The target is a DUF551 domain-containing protein from Pseudomonadota.

Target sequence: MITTWRKEITYALKENGETWDDVIACTLSPKQWDIEFDDGYGTSCGKAFTAWTKYHVYFPAVYDGSEWVESVPRNPCDVAKEHVGGQ

Starting minibinder sequence: SEAAEARATLSEYAKLLSDPDAGLTVSDVRSMLPFFTSVAQNPNLPVIQRKEAKKLIRNAEEKLEEVKNQ

Here is the predicted structure of the unmutated complex.
């Protein structure tokens, strides 16, 4: 289906209780956030990026034909992370 | 295995949701949601499958709105 990184990052921020006002920086320009791409094409179609808040780093994820935005804590913490990607 | 079966069904449904020519009805898309929800909430499945299922719930809900408005 068609999405944008603005839409996907917005969702990921909401899952962490954050908003765009919390975003300190992003490697994409605001114009690039609104470029449409197919999030279900089976390969990574969205442009690579990193964005971050005080507490989280946001980045593109892909698995078996779906793309979305994932996050990790920005600072070391006591939360164990599971493996990202793979089978 | 349960993970392999879930992967196959997730892949099939993701392809259907992304195919503009699939001819999905409201009933077809609604029938996917219980499966995605069951994957998203199953701690015995790999975390990557659970995260993809959450994404596919969003895609399915968006697809329902598209189909209802046609």
């Amino acid at each position: 289906m068609i999405t944008t990184w603005r839409k996907e990052i917005t969702y990921a921020l909401k899952e962490n209780g954050e908003t765009w006002d919390d975003v300190i920086a992003c490697t994409l320009s605001p114009k690039q956030w609104d470029i449409e791409f197919d999030d279900g094409y089976g390969t990574s179609c969205g442009k690579a990026f990193t964005a971050w808040t005080k507490y989280h780093v946001y980045f593109p994820a892909v698995y078996d034909g779906s793309e979305w935005v994932e996050s990790v804590p920005r600072n070391p913490c006591d939360v164990a992370k599971e493996h990202v990607g793979g089978q | 295995s349960e993970a392999a079966e879930a992967r196959a069904t997730l892949s099939e449904y993701a392809k259907l949701l992304s195919d503009p020519d699939a001819g999905l009805t409201v009933s077809d898309v609604r029938s996917m949601l219980p499966f995605f929800t069951s994957v998203a909430q199953n701690p015995n499945l790999p975390v990557i499958q659970r995260k993809e299922a959450k994404k596919l719930i969003r895609n399915a809900e968006e697809k329902l709105e598209e189909v209802k408005n046609q």

All structures and outcomes here are computed predictions, untested by experiment.

## Variant 1

With R58K+K63S+E66D, the binder is predicted to bind far less tightly than the starting design, our first baseline. On the binder's third helix, Arg58 originally pairs with target Glu8 and rests against Tyr11, while binder Lys63 and, faintly, Glu66 touch target Met1. The variant cannot be placed reliably, so no single substitution can be blamed.

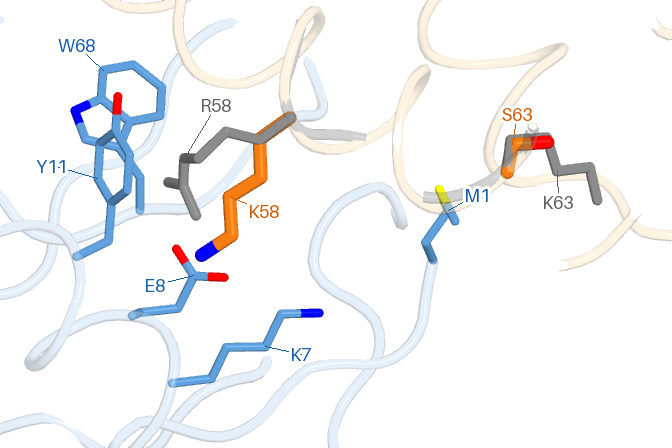
R58K+K63S overlaid on the earlier pose, with old side chains gray, new ones orange and target residues, including Met1, Glu8 and Tyr11, blue. In every panel, a dashed line is a polar contact in that particular model; the description keeps to bonds found in a majority of the models.

## Variant 2

Think of E52K as a predicted upgrade to binding. Binder Lys52 keeps the glutamate's contacts with target Tyr63, Ser66 and Trp68, and adds a salt bridge to target Asp64 and a hydrogen bond to its backbone. Reversing the charge beside an acidic residue probably explains the gain. This becomes the baseline.

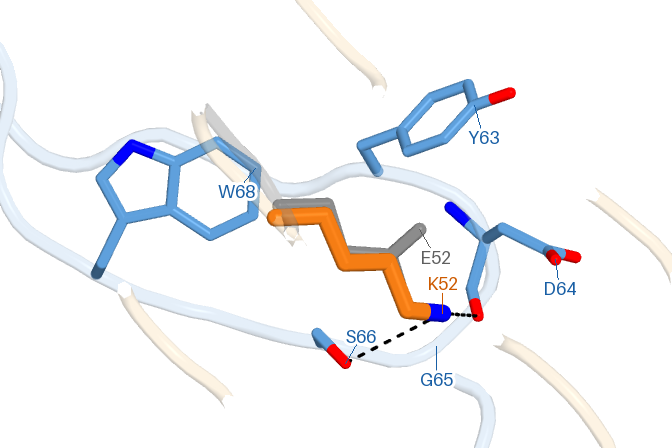
E52K among target Tyr63, Asp64, Ser66 and Trp68.

## Variant 3

The Q49V+N59R+E66N variant, set against the baseline, is a far weaker binder in the model. Binder Gln49 had leaned on target Tyr63, and Asn59 on target Met1, which Glu66 only grazed. Arginine may be too long for position 59, but there is no dependable complex to check.

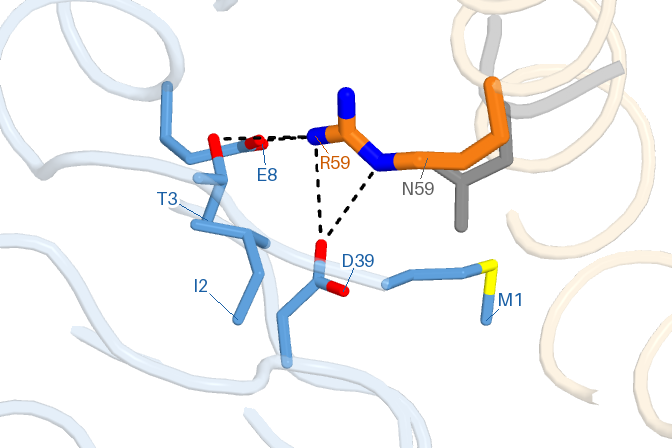
N59R near target Met1, Glu8 and Asp39.

## Variant 4

A quick look at K52E+N59S+K63L: it seems to hurt predicted binding badly. No trustworthy pose shows whether binder positions 59 and 63 still meet target Met1. Undoing E52K returns a negative charge to the neighborhood of target Asp64, which probably contributes.

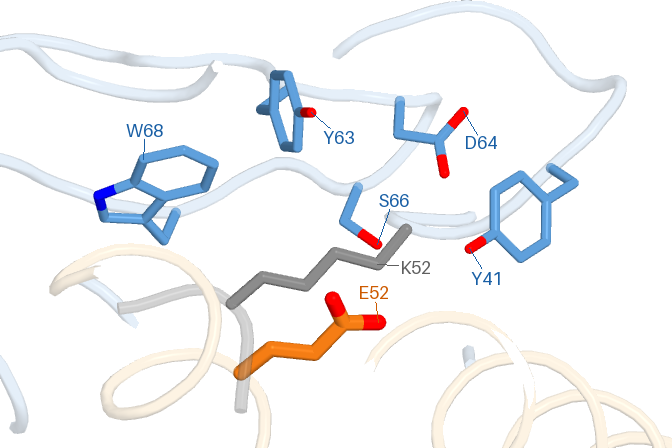
K52E beside target Tyr63, Asp64, Ser66 and Trp68.

## Variant 5

With I48M, the binder is expected to hold the target about as tightly. Methionine sits against target Tyr63, Trp68 and Gly85 just as isoleucine does, suggesting that this aromatic patch accepts either hydrophobic shape. The baseline keeps Ile48.

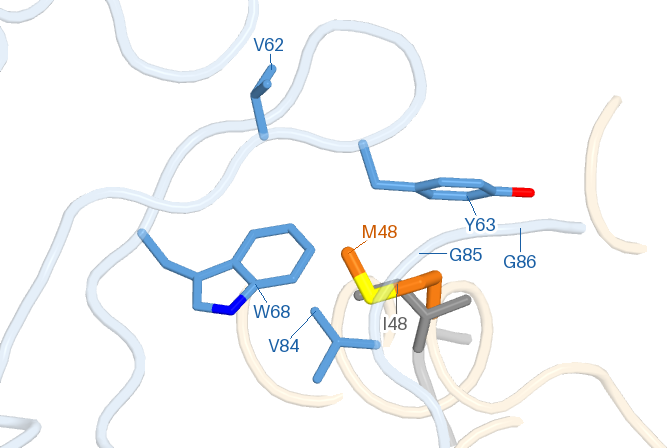
I48M against target Tyr63, Trp68 and Gly85.

## Variant 6

Think of L17W+S18M+K55L as a large downgrade to computed binding. Binder Lys55 had formed salt bridges with target Glu8 and Asp39, which leucine cannot do. Binder Leu17 had brushed target Met1, and Ser18 had hydrogen-bonded to its backbone. Lost charge pairing and added bulk are both plausible causes, but the variant's placement is uncertain.

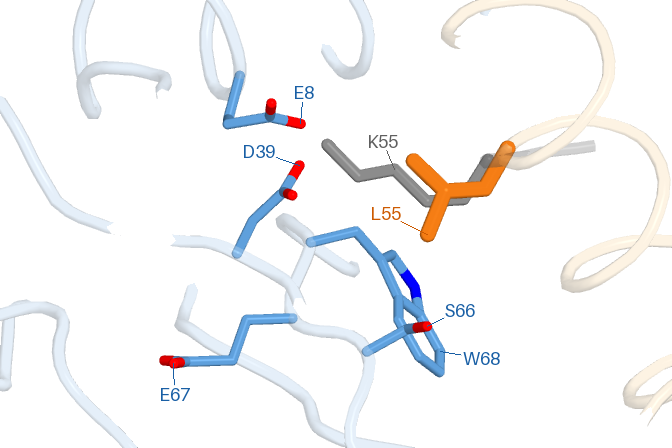
K55L near target Glu8, Asp39 and Trp68.

## Variant 7

Set against the baseline, A3H+I48N+K52T is predicted to be a far weaker binder. Binder Asn48 gains a hydrogen bond to the target's Gly85 backbone but loses Trp68. The short Thr52 gives up target Asp64 and only skims the aromatic patch, while position 3 loses a faint touch on target Gln87. Poorer packing and the missing Asp64 contacts probably outweigh a new salt bridge from binder Lys54 to target Glu15.

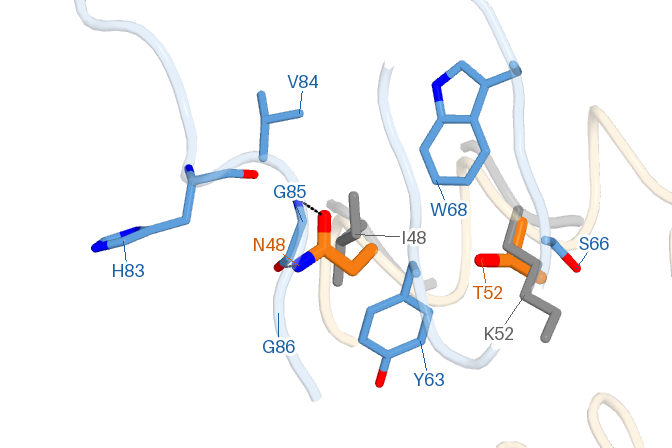
I48N+K52T around target Tyr63, Ser66, Trp68 and Gly85.

## Variant 8

In brief, I48V+K51R+N59Y seems to hurt modelled binding greatly. Locally, each substitution adds something: Val48 reaches target Val84, Arg51 pairs with target Glu15 as well as Glu70, and Tyr59 hydrogen-bonds to target Asp39. However, binder Lys52 and Lys55 both come off target Trp68, and binder Ser18 loses its hydrogen bond. These indirect losses may explain the drop, so always look beyond the substituted positions.

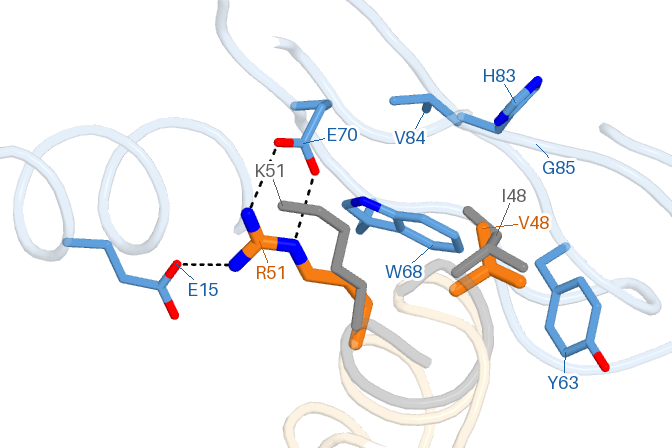
I48V+K51R with target Glu15, Trp68, Glu70 and Val84.

## Variant 9

With A4P+R7K+R58H, predicted binding is about unchanged. Binder Lys7 and His58 still touch target Asp64 and Tyr11 respectively, but the arginines' salt bridges to target Asp64 and Glu8 vanish. Pro4 makes no lasting contact. Either those bridges matter little, or a new one between binder Lys54 and target Glu15 compensates. The baseline stays.

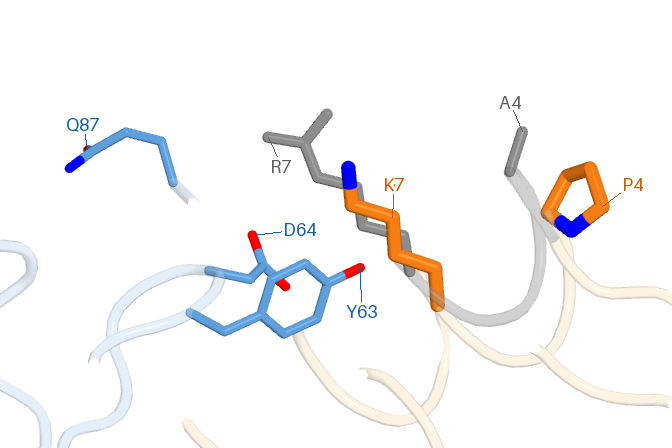
A4P+R7K near target Tyr63, Asp64 and Gln87.

## Variant 10

Think of A4D+S18E+Q49N as a predicted downgrade. Binder Glu18 keeps the hydrogen bond to target Met1 but sits close to target Asp38 and Asp39, which probably repel it. Binder Asn49 scarcely reaches target Tyr63, Asp4 has no stable partner, and Lys52 loses its salt bridge. A new hydrogen bond from binder Ser11 to target Asp64 apparently cannot compensate.

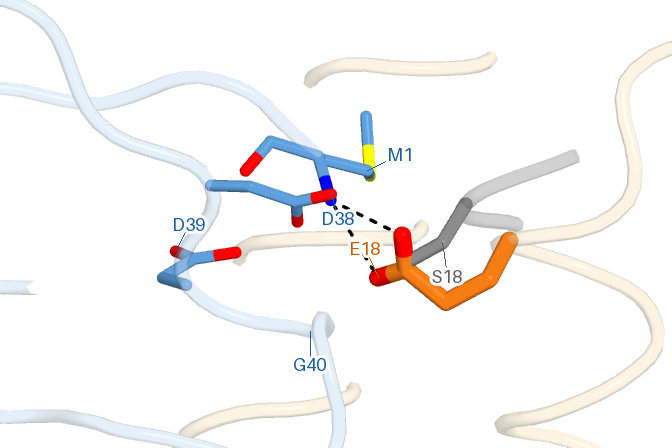
S18E beside target Met1, Asp38 and Asp39.

## Variant 11

The Q41E+V47H+K51R variant is a stronger predicted binder and becomes the baseline. Binder Arg51 keeps lysine's contacts with target Trp68 and Glu70 and adds a salt bridge to Glu15; arginine's broad guanidinium group is well suited to engaging two carboxylates. Binder His47 rests on target Glu82 as valine did, and Glu41 makes no consistent contact. Arg51 is a plausible contributor, though this variant does not isolate it.

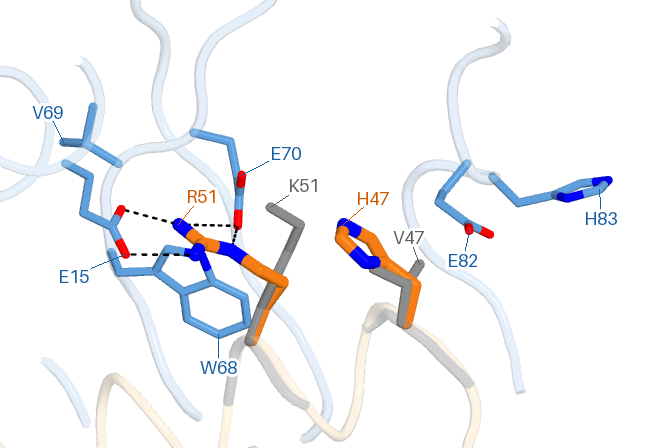
V47H+K51R with target Glu15, Trp68, Glu70 and Glu82.

## Variant 12

A quick look at Q49M: it seems neutral for computed binding and is not kept. Methionine only brushes target Tyr63, where glutamine packed, and binder Arg7 stops packing against target Asp64. Neither contact appears critical.

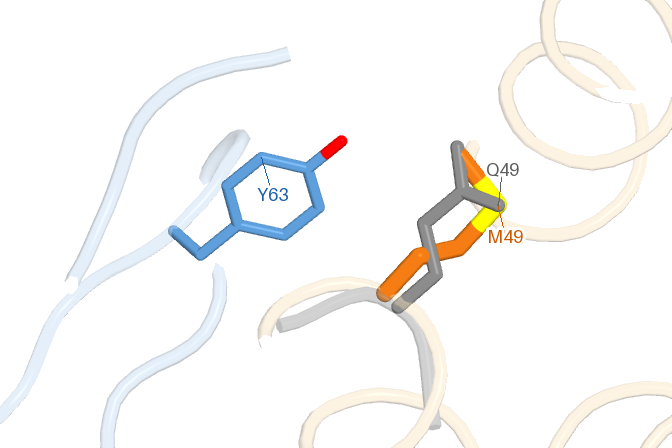
Q49M beside target Tyr63.

## Variant 13

With L33I+H47F+I48M, the binder is predicted to bind more tightly, and all three substitutions enter the baseline. Binder Phe47 stays against target Glu82, while Met48 holds target Tyr63 and Trp68 and trades Gly85 for Val84. Position 33 has no regular target contact before or after. Since I48M alone was neutral earlier, the gain may come from the other substitutions or from the combination; the contacts do not settle it.

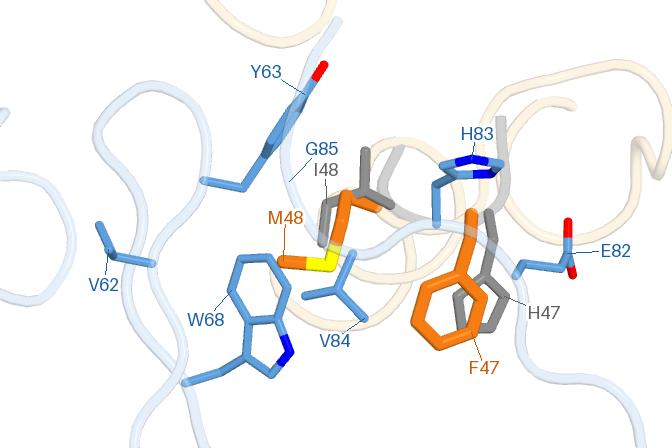
H47F+I48M among target Tyr63, Trp68, Glu82 and Val84.

## Variant 14

Think of R51K as a downgrade to predicted binding. This single substitution isolates a preference for arginine at binder position 51. Lysine makes the same contacts here, with target Glu15, Trp68 and Glu70, so they do not explain the difference. Arginine may offer better hydrogen-bond geometry or a flatter surface against the tryptophan.

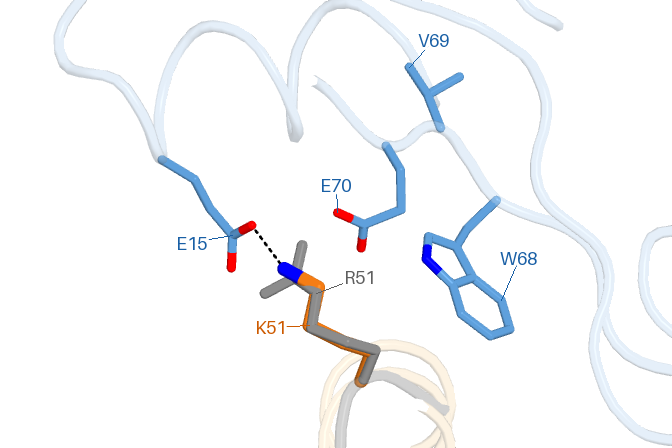
R51K near target Glu15, Trp68 and Glu70.

## Variant 15

The M48I+R51K+K52R variant, set against the baseline, is a weaker binder in the model. Binder Arg52 adds packing against target Asp64 and a hydrogen bond to Ser66, Ile48 returns from target Val84 to Gly85, and binder Ser18 loses its hydrogen bond. Lys51 keeps its partners but was unfavorable alone, so Arg52 need not be at fault.

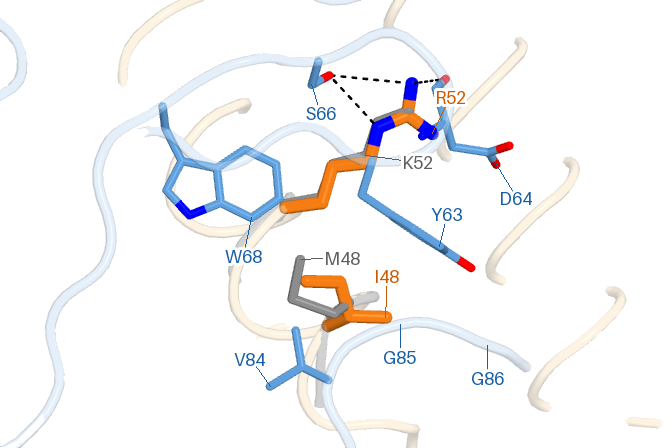
M48I+K52R around target Tyr63, Asp64, Ser66 and Trp68.

## Variant 16

In brief, F47L+R51H+R58H seems to hurt predicted binding. Binder Leu47 still meets target Glu82. His51 exchanges two salt bridges for a hydrogen bond to target Glu70, and His58 loses the bridge to target Glu8. Histidine is shorter than arginine and mostly uncharged at neutral pH. Because R58H was tolerated in another combination, position 51 is the likelier of the two to matter.

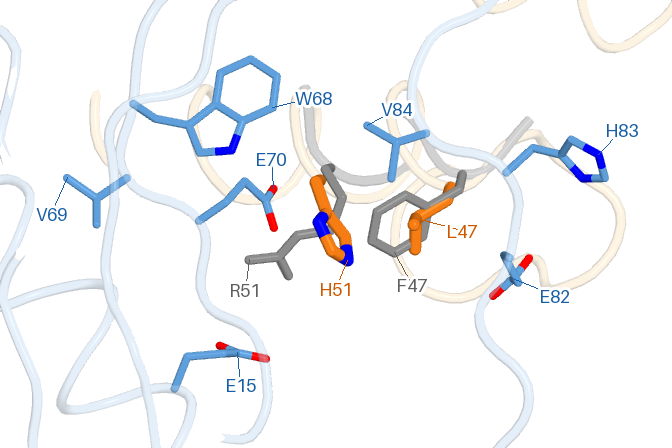
F47L+R51H with target Glu15, Trp68, Glu70 and Glu82.

## What the target favors

The best design is variant 13, predicted to bind far better than the start. It carries L33I+Q41E+V47F+I48M+K51R+E52K.

Final sequence: SEAAEARATLSEYAKLLSDPDAGLTVSDVRSMIPFFTSVAENPNLPFMQRRKAKKLIRNAEEKLEEVKNQ

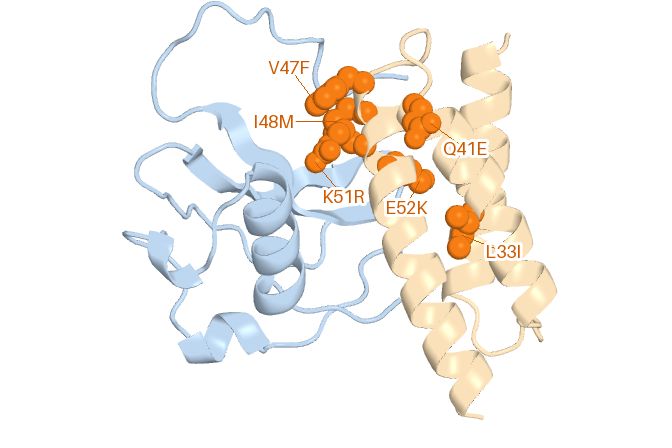
The final complex, with the target pale blue, the binder pale orange and side chains that differ from the start as orange spheres.

The predictions favor a binder whose third helix covers target Tyr63 and Trp68 and offers positive charges to the surrounding acidic residues. The clearest preferences, each isolated by a single substitution, are lysine over glutamate at binder position 52, beside target Asp64, and arginine over lysine at 51, facing target Glu15 and Glu70. Position 48 suits a hydrophobic methionine or isoleucine.

Less direct evidence supports binder Phe47 against target Glu82, Lys55 pairing with target Glu8 and Asp39, and the small, polar Ser18 and Asn59 near target Met1. The predictions discourage acidic side chains at binder positions 18 and 52, a polar one at 48, and loss of positive charge at 51, 52 or 55, although most of these warnings come from combined substitutions.